The target is a bacterial glucose/sorbosone dehydrogenase domain-containing protein.

Target sequence: MQFNPDGSEGKIYAEGLKNSVGLALYPNTNQIWASNNGRDWLGDNLPPEEINIIKEGRHYGWPFCYGDKIPDPKMGNASFCKNTEPPVFEMQAHSAPLGLTFYTGSQFPKEFHGDLFVAFHGSWNRSVPTGYKVIRIKIKDNKPISIEDFASGWLKGTTRTARPVGVLVNKDGSLLISDDSGGKIFRISYSK

Starting minibinder sequence: GRFHLTAEPNRAPQRAFRAQRYLQRKYEGSPEFLEIAALGTRGAEEVWRRAAAGEEIDFDEVFDEVAEDFADLPGLEEVVDEMKRIARAN

The predicted pose of the binder on its target:
Amino acid sequence: MQFNPDGSEGKIYAEGLKNSVGLALYPNTNQIWASNNGRDWLGDNLPPEEINIIKEGRHYGWPFCYGDKIPDPKMGNASFCKNTEPPVFEMQAHSAPLGLTFYTGSQFPKEFHGDLFVAFHGSWNRSVPTGYKVIRIKIKDNKPISIEDFASGWLKGTTRTARPVGVLVNKDGSLLISDDSGGKIFRISYSK
Amino acid sequence: GRFHLTAEPNRAPQRAFRAQRYLQRKYEGSPEFLEIAALGTRGAEEVWRRAAAGEEIDFDEVFDEVAEDFADLPGLEEVVDEMKRIARAN
């Protein structure tokens, strides 16, 4: 994907992103949605993981802020954080969202069309492990409205059997999921 | 109707993912970051699609093909060489 906000110099500059691995275009737009991983060591429930819409010239908070303009306990400045771009969706801290994609296929039932799928790589520094799954964020009126588990079973107690890193809609409309720990390709298909 | 989950061993996507992650960490904060991240993502996705289709993966070939869409990226040749090195390194 190529970014051309002003022609010949051709780049979208965004600041304050931490470990933003996944990028996806909102269907039929040039709007970039990105996953973001927050810092460690703020306890089990902070900071929330984020989905951001990437806008030219905006600051997304890190390392000074997280979530919706919330100052970092050590690095924060409330005046600065007021000028940062908040996420469009927050998710469970330490889930490690990586790859994401909007479902643009037709194989799945219509209720899934246009929804956002996110790979949760999974926690390493949480008292009760979380993640190790693929989640579905429902999209309504071009906005994320809710989250639910879609594919799970790769974390059983503290035993981890896969770590999802990416999601991709295959040409046939199945959803592919890549796994970095076990070296597998998972495929989720739907049949009547 | 119902959903079906299948799995097959294939480490090619994992190797391309490592290259993607390396680029993202190295170039975080640079003016080229989003374009380099997109390149790494496109490379990993293409490896993934070909692996899922049962193709034998030539990382150098895949990354060179994907890179054709990024001709305007300063230092493209070096970035692609890094991708190849990381993906080949197991």

Nothing here was measured in a lab: every structure is modelled, and each effect is judged from a prediction of the interface.

Design 1 makes the binder edits R2F and A52P, and is predicted to bind worse than the start. Phe2 keeps the backbone hydrogen bond that Arg2 makes with target Ser191. In the second helix, Pro52 still rests against target Leu176 but lacks the backbone hydrogen bond from Ala52 to target Arg187. Proline may distort the helix, though the two edits cannot be separated. The start remains the current lead.

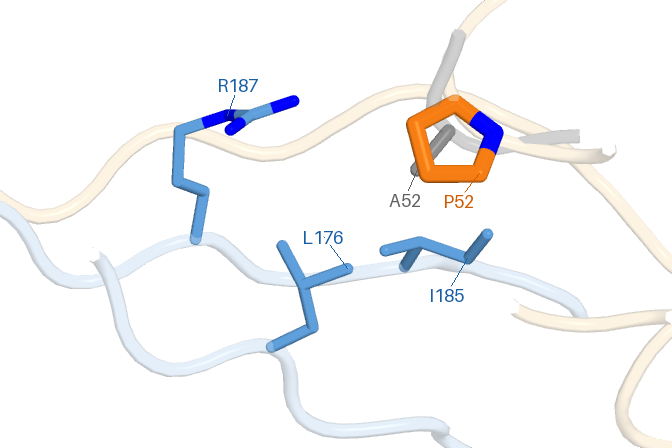
A52P near target Leu176, Ile185 and Arg187, with the old side chain gray, the new one orange and target residues blue. Throughout, dashed lines are the polar contacts of just the one model drawn; the text goes by what most predictions agree on, which may be fewer bonds.

Design 2 introduces R42E, which the calculation favors. Arg42, in the binder's second helix, has no stable partner, whereas Glu42 packs against target Met1 and hydrogen bonds to the backbone of target Gln2. The shorter, acidic side chain seems to fit this end of the target chain better. This design becomes the current lead.

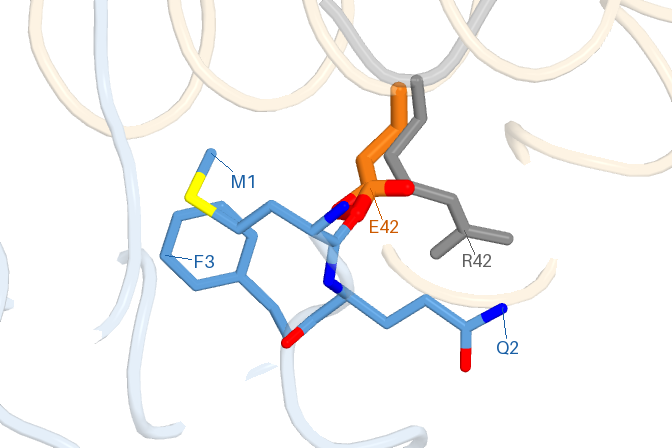
R42E beside target Met1, Gln2 and Phe3.

Design 3 pairs A38N with E42W and is disfavored by the calculation. Binder residue 38, also in the second helix, trades its contact with target Phe3 for one with Leu23. Trp42 loses both interactions made by the glutamate, so its large ring adds bulk without finding a surface to cover. Either edit could be responsible, and neither is kept.

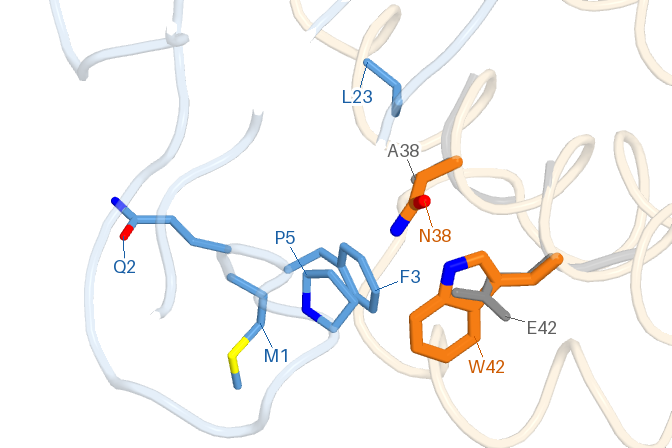
A38N and E42W with target Met1, Gln2, Phe3 and Leu23.

Design 4, with A38R alone, is predicted to bind worse than the current lead. Binder Ala38 sits against target Phe3, but the arginine makes no lasting contact, and binder Glu42 comes away from target Met1. A long, charged side chain may disturb the local packing in this version of the binder. Alanine stays.

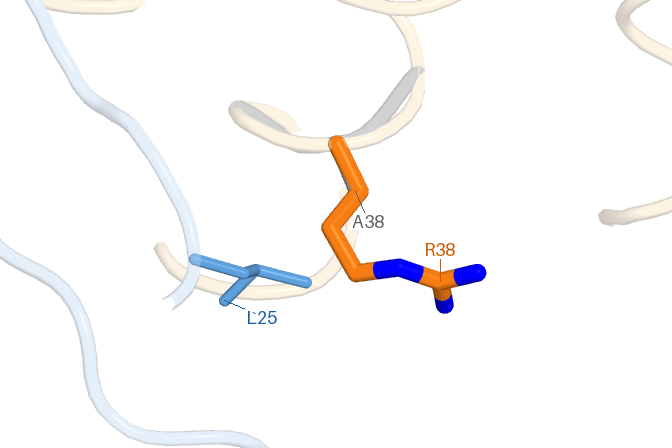
A38R near target Leu25, with the old binder laid onto the new pose.

In design 5, the edit is R49Q, and it is probably disfavored by the calculation. Arg49 of the binder's second helix only grazes target Met1 and Leu168, while Gln49 packs against Leu168 and Lys171. Binder Ala52 also gains contacts, so the apparent setback has no clear structural explanation. The edit is dropped.

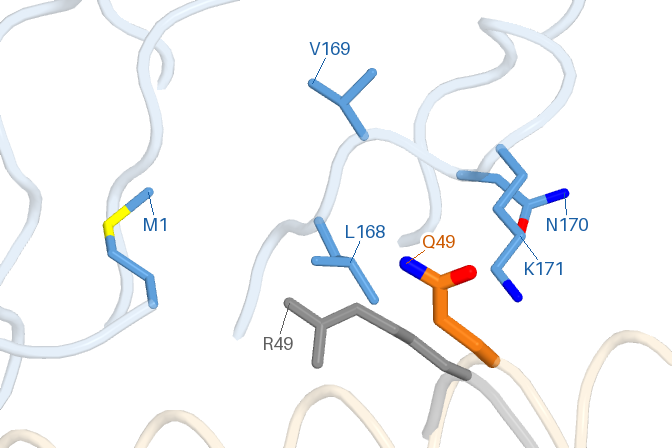
R49Q among target Met1, Leu168 and Lys171.

Design 6 carries L34T and is predicted to bind far worse. Leu34, early in the binder's second helix, packs against target Leu17, but threonine only brushes target Tyr13 and Ile32. The binder shifts, and its Ala38 and Glu42 lose their packing with target Phe3 and Met1. Leucine likely anchors this helix with a hydrophobic reach that the shorter, polar threonine lacks, and it is retained.

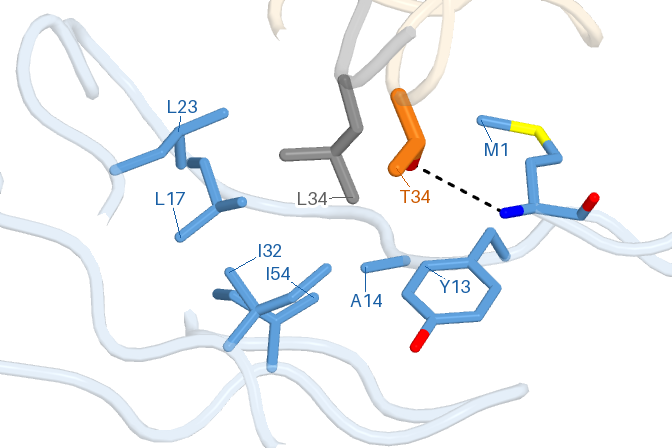
L34T with target Tyr13, Leu17 and Ile32.

Design 7 combines E32D and T41Q, and the calculation favors it. Binder loop residue 32 has no consistent contact before or after. In the second helix, Thr41 touches only target Met1, while Gln41 also reaches Leu23 and hydrogen bonds to its backbone. The longer side chain with its amide tip is a plausible source of the gain, although it is not tested alone. Both edits enter the current lead.

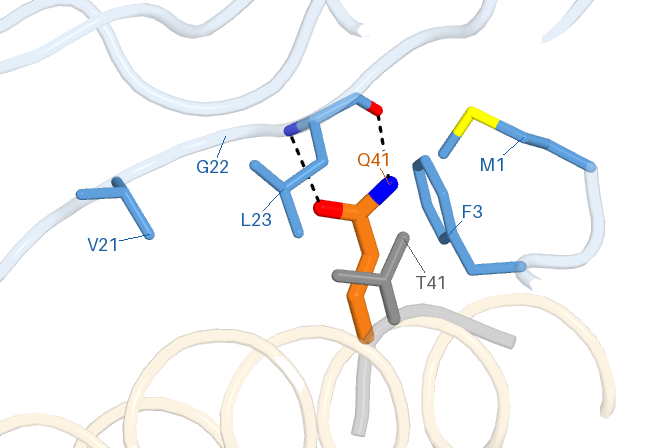
T41Q beside target Met1, Gly22 and Leu23.

Design 8 tries L5F with E42R, and predicted binding is about the same. On the binder's strand, Phe5 covers target Trp154 and Phe186 just as leucine does. Restoring Arg42 removes the contact with target Met1, yet the pair carries no net penalty. Glu42 may matter less with Gln41 next to it, or Phe5 may compensate. The current lead is unchanged.

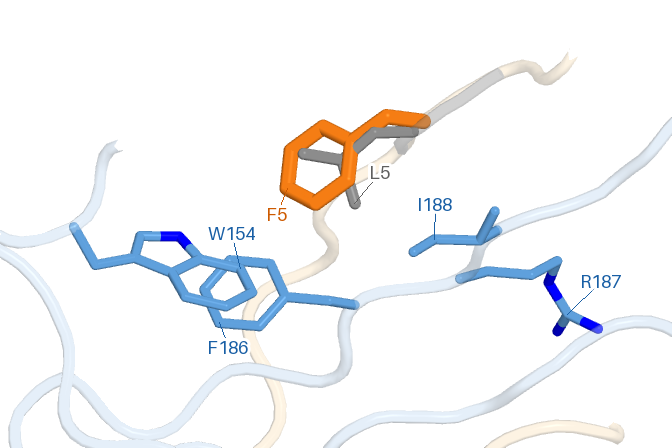
L5F against target Trp154 and Phe186.

Design 9 brings together Q14K, E35R and Q41A, and is strongly disfavored by the calculation. Lys14, in the binder's first helix, preserves the glutamine's contacts with target Asp180. Reversing the charge at binder position 35 breaks a salt bridge with target Lys11, and Ala41 gives up every contact with target Met1 and Leu23. These two second-helix losses are the likelier causes, in unknown proportion. All three edits are discarded.

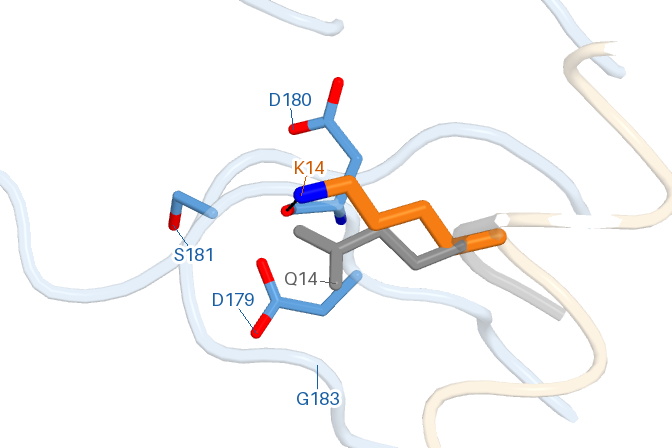
Q14K near target Asp180, Ser181 and Gly183.

Design 10, with L5F, A51S and F70Y, leaves the prediction essentially level. Binder Phe5 again packs against target Trp154 and Phe186. Binder residues 51 and 70 only skim target Ile185 and Phe3, respectively, with or without their new hydroxyl groups, which perhaps lie too far out to matter. None is carried forward.

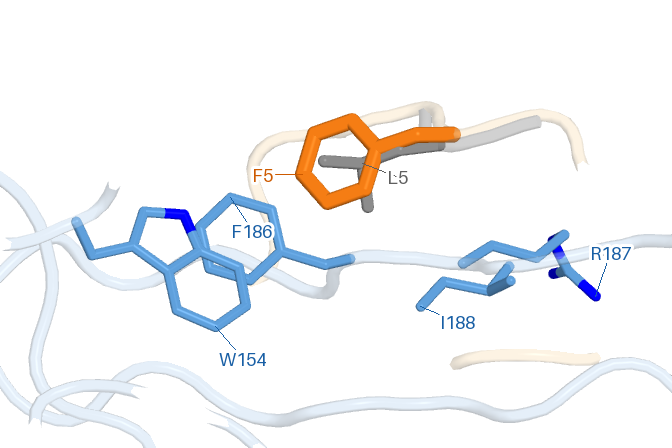
L5F with target Trp154, Phe186 and Ile188.

For design 11, the edits are R25L and R49H, and the binder is predicted to bind worse. Residue 25 of its first helix has only a glancing contact with target Asn19 either way. His49 packs against target Leu168, but binder Arg21 loses its salt bridge to target Asp180. The cause is not isolated, though as with Gln49, closer packing at position 49 comes without a predicted benefit. Both arginines stay.

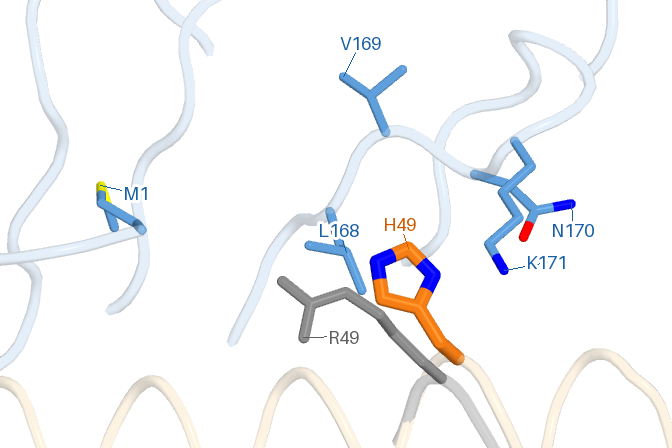
R49H near target Met1, Leu168 and Lys171.

Design 12 makes the single edit Q14R, which the calculation neither favors nor disfavors. Binder Arg14 keeps the contacts with target Asp180, adds a hydrogen bond to the backbone of Ser181 and packs against Gly183. The cost of ordering and desolvating a flexible, charged side chain may cancel these additions. The current lead stands.

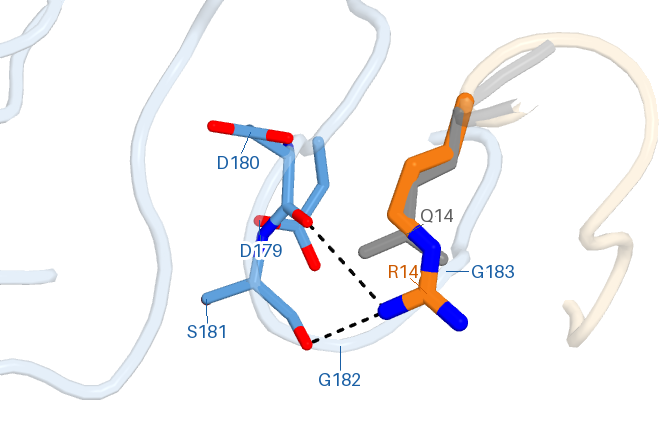
Q14R along target Asp180, Ser181 and Gly183.

Design 13 alters the binder's first residues with G1Q and R2Q, making little difference to predicted binding. Gln1 packs against target Lys192, which glycine hardly reaches. Gln2 retains the bond to target Ser191, as expected for an interaction between backbones. Neither edit is adopted.

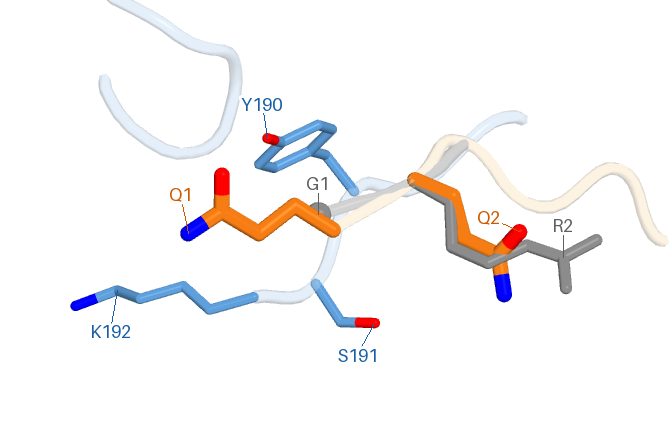
G1Q and R2Q beside target Tyr190, Ser191 and Lys192.

Design 14 contains Q14S, W48L and D69R, and is predicted to bind better. Binder Ser14 keeps the hydrogen bond to the backbone of target Asp180 and adds one to its side chain. In the second helix, Leu48 holds target Leu168, Leu176, Ser178 and Ile185 while giving up the tryptophan's contacts with Gly166, Val167 and Ile177. Arg69, in the third helix, loses the aspartate's hydrogen bond to target Gln2.

Nearby, binder Phe17 now reaches target Gly166, and binder Arg18 bonds to the backbone of target Asp180. Smaller side chains may let the helices settle more snugly, but no single edit can be credited. All three pass into the current lead.

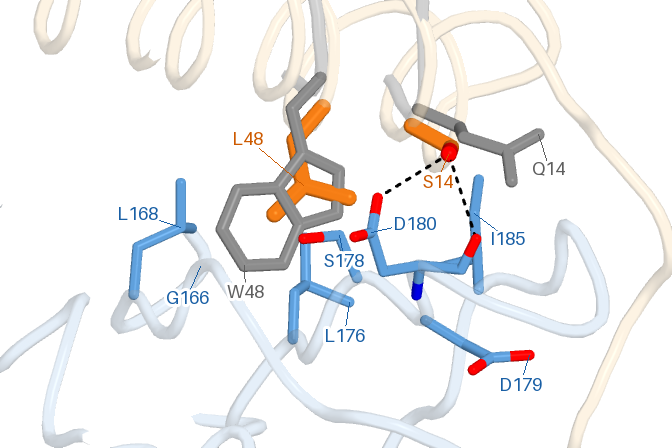
W48L and Q14S with target Leu168, Leu176, Ser178, Asp180 and Ile185.

With E45I and R69A, design 15 is predicted to bind about as well as the current lead. Ile45 of the binder's second helix packs against target Leu168 as glutamate does, so extra hydrophobicity brings no evident reward. Ala69 loses only a faint contact with target Met1, suggesting that Arg69 contributes little directly. The edits are set aside.

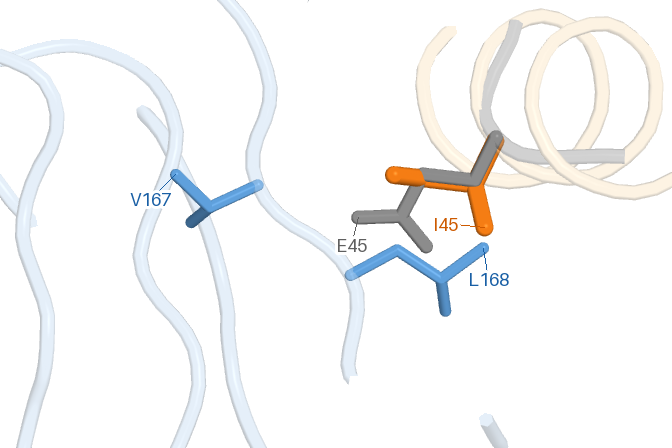
E45I next to target Val167 and Leu168.

Design 16 tests P31I, with no appreciable change in the prediction. Both side chains in this binder loop lie against target Tyr13, which suggests that a modest nonpolar surface is enough and the proline ring is not essential. Pro31 remains.

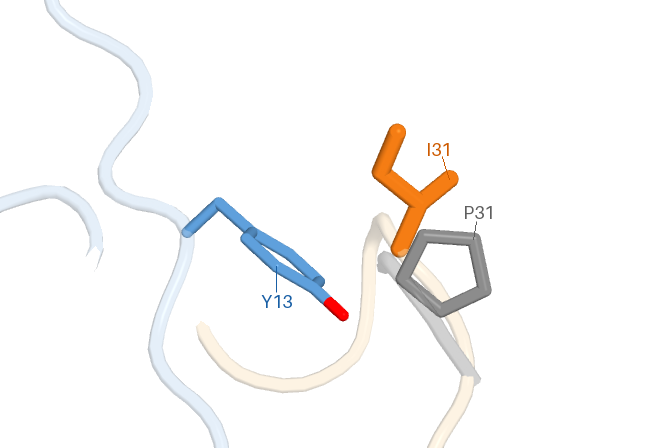
P31I against target Tyr13.

Design 17 returns to A38R, and this time the calculation is indifferent. Binder Arg38 again loses the packing with target Phe3 and merely grazes Leu23, while binder Leu34 picks up target Ile32. The same edit is disfavored in design 4, so its cost appears to depend on the rest of the binder. It is not kept.

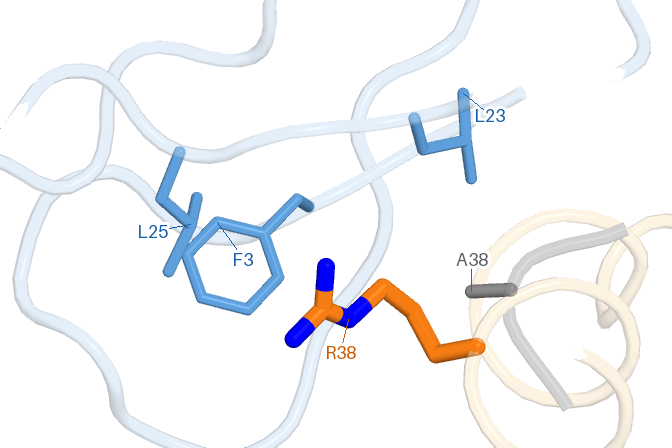
A38R near target Phe3, Leu23 and Leu25.

Design 18 applies F3W, P13T and R21I, and predicted binding holds steady. On the binder's strand, Trp3 fills the same hydrophobic patch as phenylalanine and adds target Pro109. In the first helix, Thr13 preserves the packing with target Ile185, while Ile21 exchanges a salt bridge with target Asp180 for contact with Leu98. Gains and losses may offset each other, and the current lead stays.

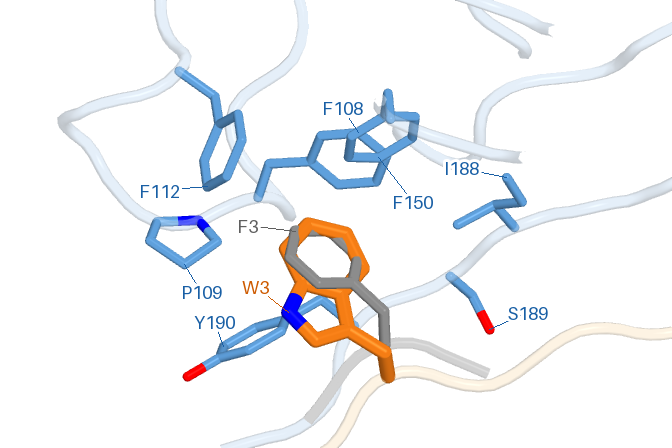
F3W among target Phe108, Pro109, Phe112, Phe150, Ile188 and Tyr190.

The best overall is design 14, which carries Q14S, E32D, T41Q, R42E, W48L and D69R. It is predicted to bind far better than the start, and its interface is modelled with confidence.

Final minibinder sequence: GRFHLTAEPNRAPSRAFRAQRYLQRKYEGSPDFLEIAALGQEGAEEVLRRAAAGEEIDFDEVFDEVAERFADLPGLEEVVDEMKRIARAN

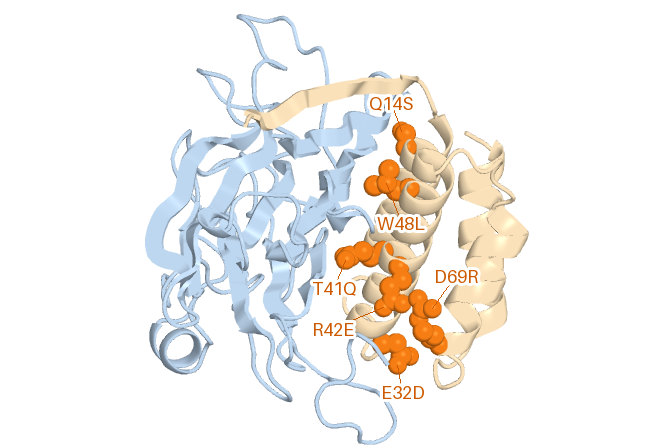
The final complex, with the target pale blue, the binder pale orange and side chains that differ from the start as orange spheres.

Against this target, the predictions favor a binder strand that pairs backbone to backbone with the stretch from target Ile185 to Ser191. That strand presents an aromatic side chain at position 3 to target Phe108, Phe112, Phe150, Ile188 and Tyr190, and a leucine or phenylalanine at position 5 to target Phe186. The first helix meets target Asp180 with a hydrogen bond donor at position 14, supported in the best design by binder Arg18 and Arg21.

Along the second helix, the favored designs have leucine at 34 against target Leu17, glutamine at 41 reaching the backbone of target Leu23, and a hydrophobic residue at 48 over target Leu168, Leu176 and Ile185, where leucine is large enough. An acidic residue near target Lys11 also appears useful. The benefit of binder Glu42 and the preference for a small residue at 38 seem to depend on context.

The calculations argue most clearly against threonine at binder position 34, and against a combination that reverses the charge at 35 and trims Gln41. They also suggest caution with proline at 52 and with replacing Arg49. Extra contacts alone are a poor guide, since several edits add them without improving predicted binding.